The binder covered a surface built from helices, strands and loops of a CRISPR-associated protein from the Bacteroidota/Chlorobiota group. One helix offered a nonpolar patch of leucine and phenylalanine, bordered by charged side chains. Nearby strands presented arginines and backbone groups available for hydrogen bonding, while loops added a histidine, a methionine and a glutamate.

Target sequence: MLLNFSNHPSASWPENQIKIAQQWGVIQDLPFPPIDPTADEQEIDMLAQQYLSQILEINPNAVHVMGELTFSFKLIELLKSHGVTCIASTTSRNTQEMSDGTKVSKFEFVQFRSY

Starting sequence of the 64-residue minibinder: MEANLSFEDRVVRDFRKYLPQLADQFGEEGEGGITVDDFLDELDPQQSPELRRRLRRALREYKE

Predicted structure:
Amino acid sequence: MLLNFSNHPSASWPENQIKIAQQWGVIQDLPFPPIDPTADEQEIDMLAQQYLSQILEINPNAVHVMGELTFSFKLIELLKSHGVTCIASTTSRNTQEMSDGTKVSKFEFVQFRSY
Amino acid sequence: MEANLSFEDRVVRDFRKYLPQLADQFGEEGEGGITVDDFLDELDPQQSPELRRRLRRALREYKE
């Protein structure tokens, strides 16, 4: 099982992303919590410990972590220290000029990378 | 060792640690990559301006 810990539900992923993600098994979503911008380090640590415990109970093959960095990096270090594989997704920008001369950027999934 | 760094210093350190895996998606606007601001706007649009500036600097230094 791949645990998708991000605010991008796997139902919205393009087919190529889903196909690649299934190498870790069934995809399950865990919504990324909102991170209070005024939270101090102790609050971030406490939240990271809470999510570590929850994720270890789920026992996924890998966790896709894409979210607020102060919390994410703490959680990733904790997960890795417990032998849990953590992955990121990479994107590219594809900018196209429309017929009216405006430019539109599209962000496309490229690949998964290990943290 | 982590007790010797401020909270934001640790975030910047960890971002630099993961740049070898992530940095090739980053570019300047118009170069076909995403910017650090694009990346952060997607992950946390409320990210502090100072931390954003420090992460942009870390990427620039990595690519120099």

The binder's first helix lay across target T70 and F73 and extended toward R113. The following loop ran alongside target R93, and the second helix met target H8 and the stretch from M66 to L69. All structures and binding effects described here were inferred by computation, and none was measured. Each round introduced mutations into the parent sequence, meaning the best design up to that point, and they were carried forward only if the variant outranked it.

Round 1 changed D to E at position 38, in the second helix, where the aspartate formed a salt bridge with target R93 and rested against F107. Predicted binding was essentially unchanged, and the mutation was not kept. Glutamate made the same contacts, suggesting that the site accepted an acidic side chain of either length.

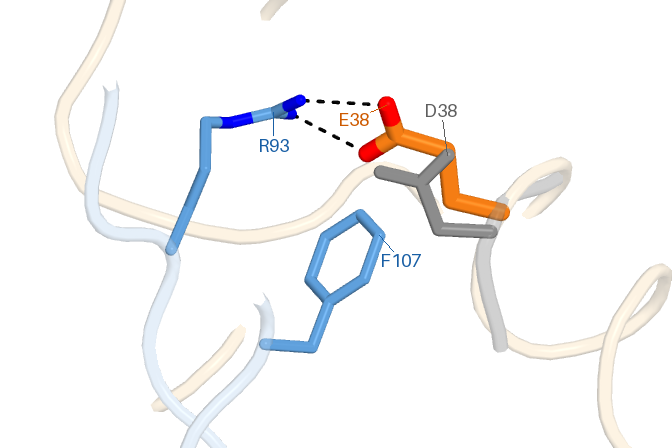
D to E at position 38 beside target R93 and F107, with the old side chain gray, the new one orange and target residues blue. In every panel, a dashed line is a polar contact in that particular model; the text counts only contacts that most of the models share.

Round 2 combined V to I at position 11 with Q to S at position 25. The valine touched target T70 and F73, while the glutamine lay against target T90 and hydrogen-bonded to the backbone of T91. Predicted binding was greatly reduced, and the binder could not be placed reliably. Crowding by isoleucine or the shorter reach of serine could have been responsible.

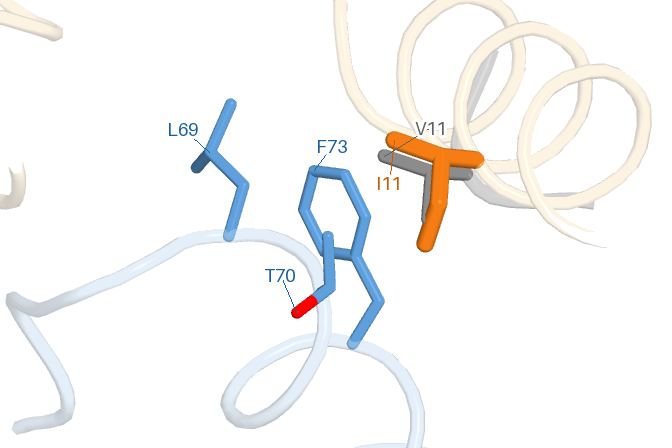
V to I at position 11, with target L69, T70 and F73.

Round 3 brought F to A at position 7 and L to Y at position 43. The phenylalanine contacted target E41, I44 and T70, and the leucine contacted target M66 and G67. The modelled interface improved greatly, and both mutations entered the parent sequence. Alanine touched only target E41, but binder R10 now reached target T70 and K74. Tyrosine preserved the leucine's contacts, added packing and a hydrogen bond with target H8, and bonded backbone to backbone with target E68. The first helix may have settled closer, or the aromatic ring may have filled its site better; neither mutation was tested alone.

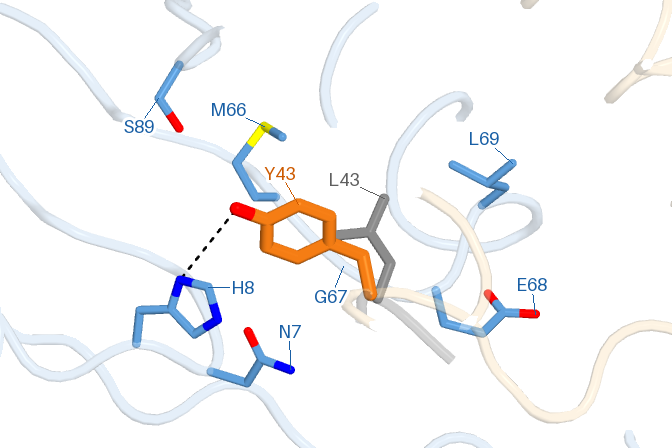
L to Y at position 43, with target residues including H8, M66, G67 and E68.

In round 4, G to W at position 32 altered a loop residue that only grazed target R93. The mutation was predicted to destabilize the complex severely. Tryptophan lay against target S92, and binder Y43 lost its hydrogen bond to target H8. The loop probably depended on a backbone shape that glycine adopts more easily than larger residues.

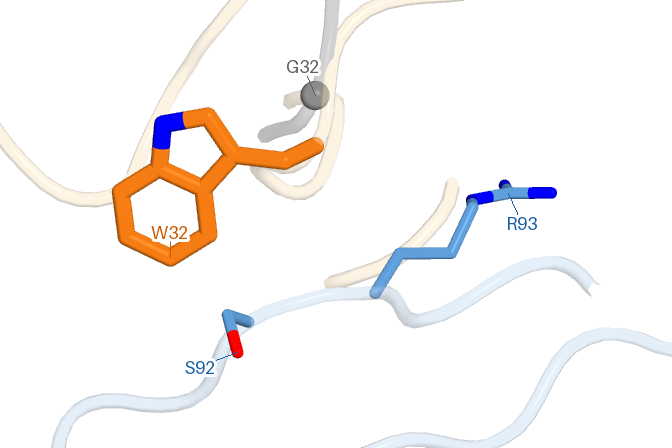
G to W at position 32, near target S92 and R93.

Round 5 tested Q to Y at position 21, whose backbone hydrogen-bonded to target R113. The modelled interface deteriorated sharply. Tyrosine leaned on target Y115 and the backbone bond disappeared, so accommodating the ring may have shifted this end of the helix.

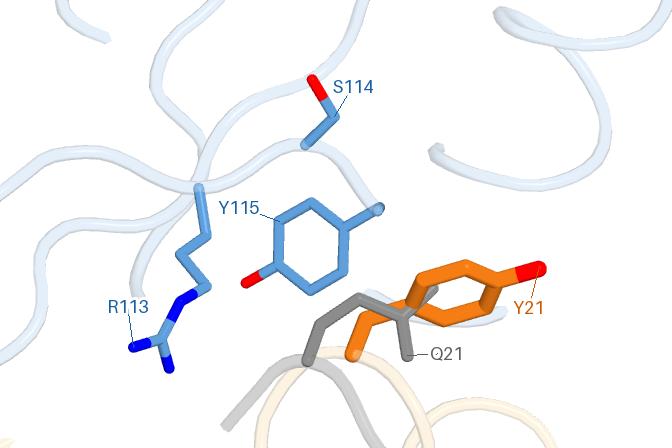
Q to Y at position 21, with target R113, S114 and Y115.

Round 6 turned two acids into amides: E to N at position 42 and D to N at position 44. The glutamate hydrogen-bonded to target H8 and, through its backbone, N7. The aspartate touched target E68 and L69 and bonded to the L69 backbone. The pair was predicted to diminish binding greatly, and no dependable bound arrangement emerged. Disrupted hydrogen bonds may have outweighed any relief of repulsion from target E68.

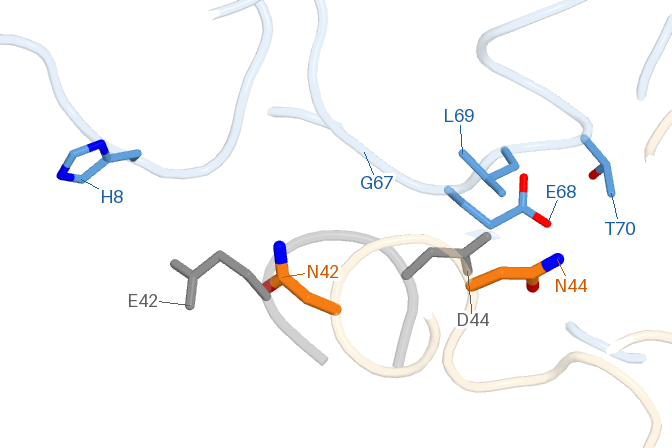
E to N at position 42 and D to N at position 44, with target H8 and G67 through T70.

Round 7 paired Y to W at position 18 with D to T at position 44. The tyrosine sat against target F73 and Y115, and the aspartate against target E68 and L69. Predicted binding was reduced. Tryptophan additionally reached target I76 and threonine reached G67, but the bond to the target L69 backbone was lost, as was the contact between binder F15 and target F73. The added packing apparently failed to compensate, although the two mutations' effects could not be separated.

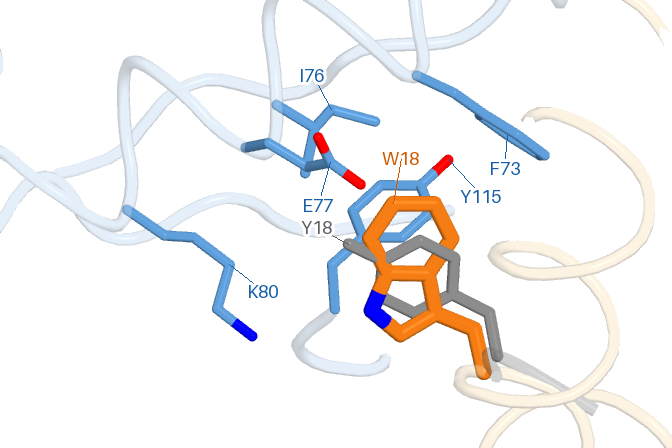
Y to W at position 18, among target F73, I76, E77, K80 and Y115.

Round 8 introduced D to N at position 14 and F to D at position 15. Both original residues touched target F73, and the aspartate also lay near target E77. Together the mutations were predicted to destabilize the complex strongly, leaving the binder's placement uncertain. Putting a charge against a nonpolar ring was a plausible cause, though the asparagine could also have contributed.

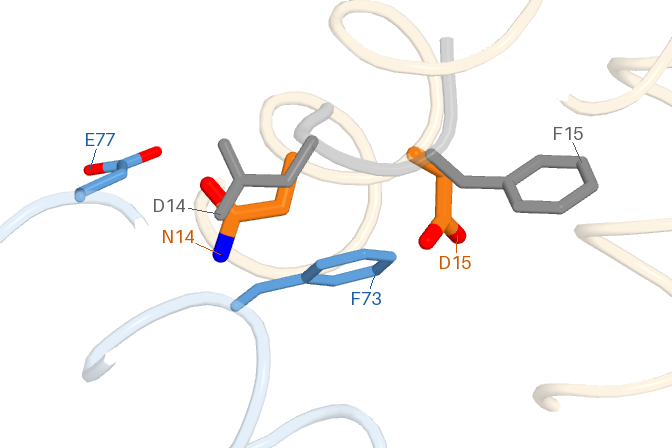
D to N at position 14 and F to D at position 15, overlaid on the parent's pose beside target F73 and E77.

Round 9 made the single mutation D to E at position 44, lengthening the acid that bonded to the backbone of target L69. Predicted binding was sharply reduced. Glutamate bonded to the target E68 backbone instead and remained near that residue's negative charge, while binder Y43 lost its hydrogen bonds to target H8 and E68. One extra methylene seemed enough to put this segment out of register.

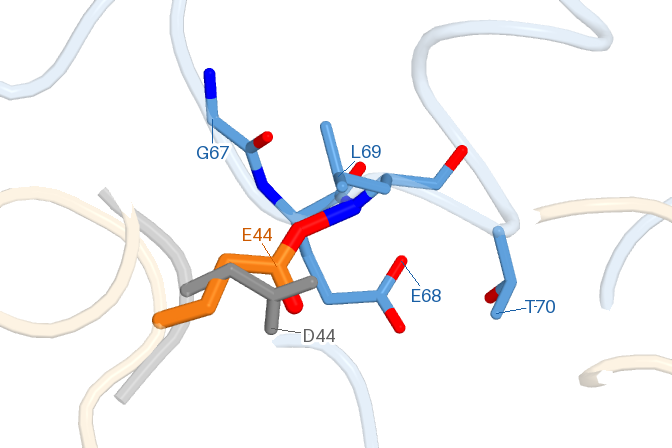
D to E at position 44, with target G67, E68, L69 and T70.

In round 10, L to Q at position 40 replaced a side chain in marginal contact with target L69. The mutation was predicted to diminish binding severely, and no trustworthy model of the complex resulted. So slight a contact did not explain this; the leucine may have supported the binder's own fold.

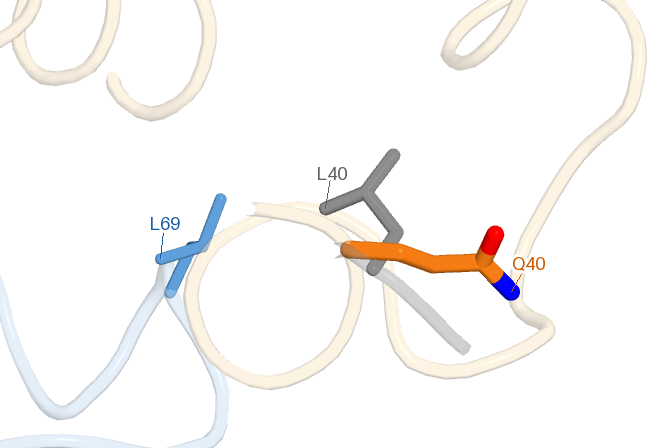
L to Q at position 40, superimposed on the parent's pose near target L69.

Round 11 reversed a charge with D to R at position 14, where the aspartate touched target F73 close to the like-charged E77. The modelled interface deteriorated markedly. Arginine contacted both residues, but binder R10 lost its packing and hydrogen bond with target T70. A second arginine one helical turn away may have displaced the first.

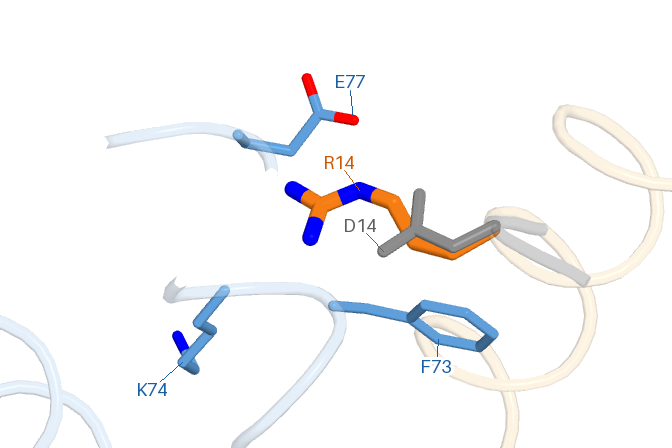
D to R at position 14, facing target F73, K74 and E77.

Round 12 joined F to S at position 15 with Q to I at position 21, residues that met target F73 and R113, respectively. Predicted binding was reduced by a wide margin. Serine scarcely reached target F73, whereas isoleucine retained the backbone bond and touched target Y115. Lost aromatic packing would also fit round 8, but position 15 was never mutated alone.

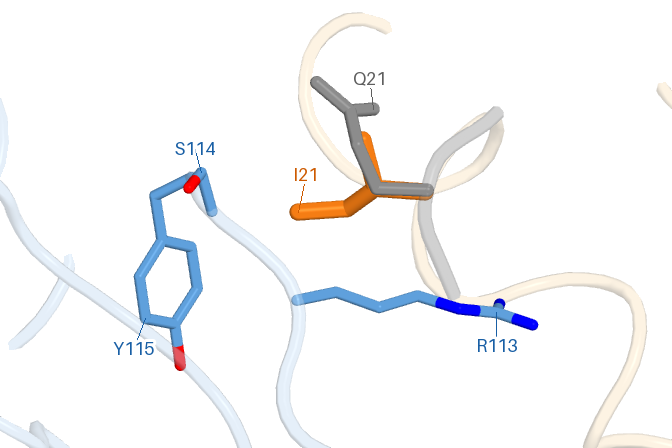
Q to I at position 21, beside target R113, S114 and Y115.

Round 13 carried Q to A at position 25 and T to S at position 35. The glutamine engaged target T90 and the T91 backbone, while the threonine brushed target R93. These mutations were predicted to destabilize the complex greatly. Serine still brushed R93, and alanine still touched T90 but could not bond to T91. As in round 2, shortening the glutamine was a likely, though not isolated, cause.

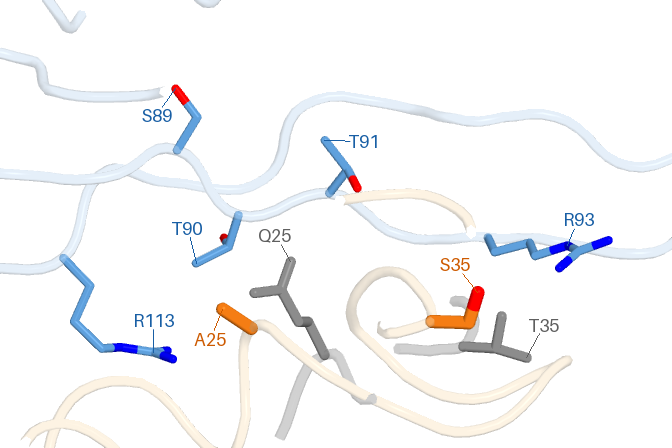
Q to A at position 25 and T to S at position 35, with target residues including T90, T91 and R93.

Round 14 tried D to F at position 44, removing the acid that sat beside target E68 and bonded to L69. The modelled interface deteriorated. Phenylalanine touched both residues but, like threonine and glutamate before it, lacked the bond to the target L69 backbone. That shared loss suggested why aspartate suited the site despite the neighboring negative charge.

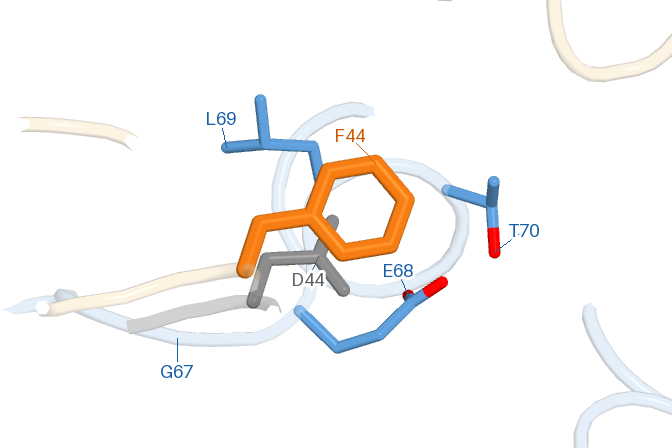
D to F at position 44, against target G67 through T70.

Round 15 changed G to D at position 27, a loop residue without persistent contact with the target. The mutation was predicted to boost binding and joined the parent sequence. Aspartate made no lasting contact either, and binder Y43 lost its hydrogen bond to target H8, which therefore appeared dispensable. The contacts did not explain the gain.

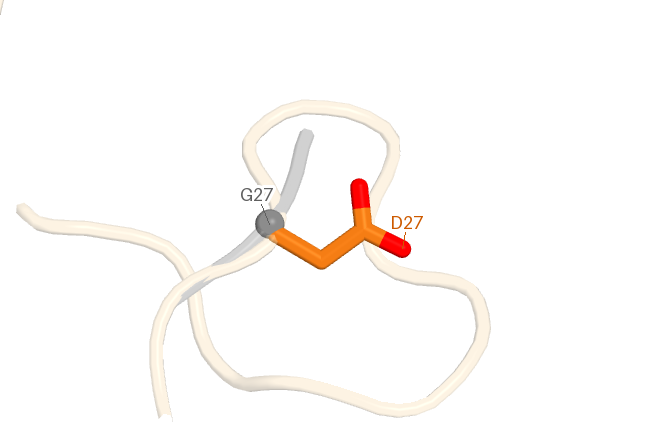
G to D at position 27, with no target residue near enough to draw.

Round 16 combined D to E at position 38 with Q to A at position 47. The aspartate contacted target R93 and F107, and the glutamine hydrogen-bonded to target E68. Predicted binding was improved, and both mutations were kept. Glutamate preserved the salt bridge and packing, while alanine had no consistent partner. Binder Q46 gained a bond to the backbone of target I35, and binder A7 reached target T70. Round 1 hinted that the alanine mattered more, perhaps by letting its loop rearrange, but that comparison involved a different parent.

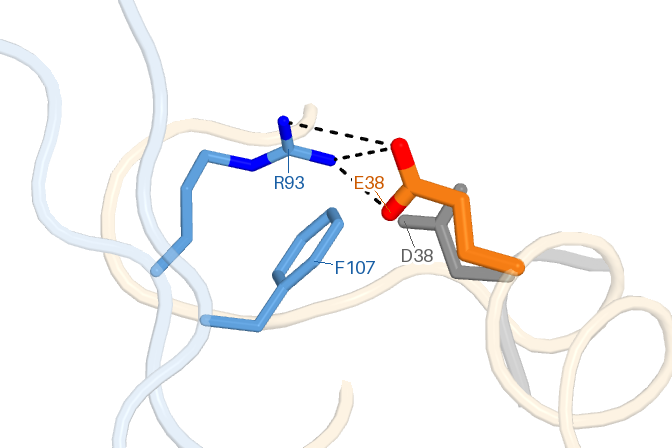
D to E at position 38, next to target R93 and F107.

Round 17 tested F to M at position 39, where the ring rested on target M66. Predicted binding was about the same, so the parent sequence stood. Methionine made no stable contact, but binder L22, L40 and Y43 gained contacts with target A88, L69 and N7, respectively, possibly offsetting the loss.

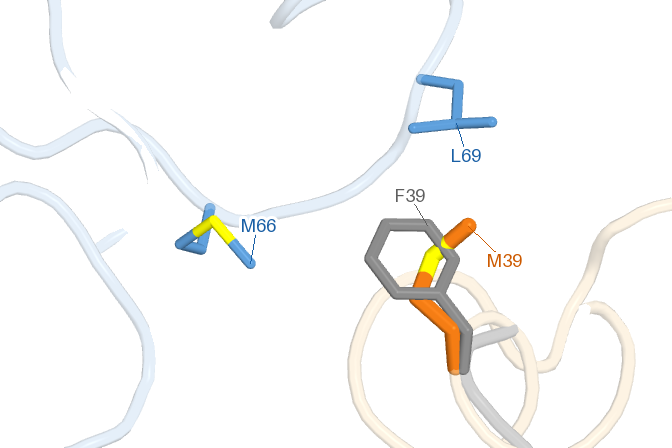
F to M at position 39, near target M66 and L69.

The best design overall came from round 16, with predicted binding greatly improved over the start. It carried F to A at position 7, G to D at position 27, D to E at position 38, L to Y at position 43 and Q to A at position 47.

Final sequence: MEANLSAEDRVVRDFRKYLPQLADQFDEEGEGGITVDEFLDEYDPQASPELRRRLRRALREYKE

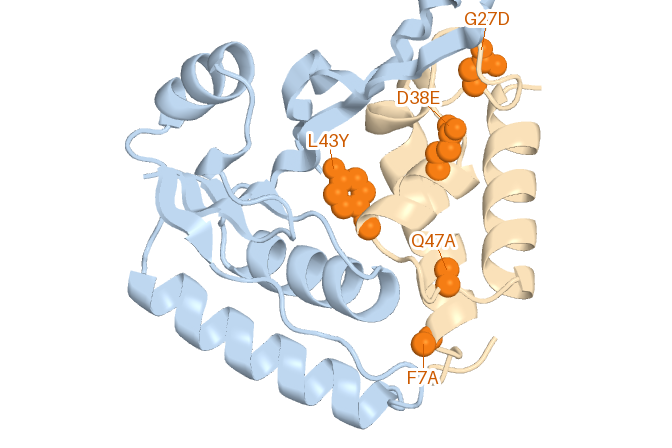
The whole final complex, with the target pale blue, the binder pale orange and side chains that differ from the start as orange spheres.

The predictions favored a binder that covered target F73 with the nonpolar and aromatic side chains of V11, F15 and Y18, and surrounded them with polar groups of suitable reach. These included binder R10 for target E41, Q21 and D24 for target R113, Q25 for the target T91 backbone, and either acid at position 38 for target R93. They also favored a small residue at binder position 7 together with tyrosine at 43, glycine at 32, leucine at 40, aspartate at 27 and 44, and alanine at 47 alongside glutamate at 38. They argued against bulky rings at positions 21 and 32, arginine at 14, glutamine at 40, and combinations that made position 15 polar or shortened position 25. Every variant that replaced the aspartate at 44 fared worse, suggesting that a well-placed bond to the target backbone was worth more there than removing a like charge.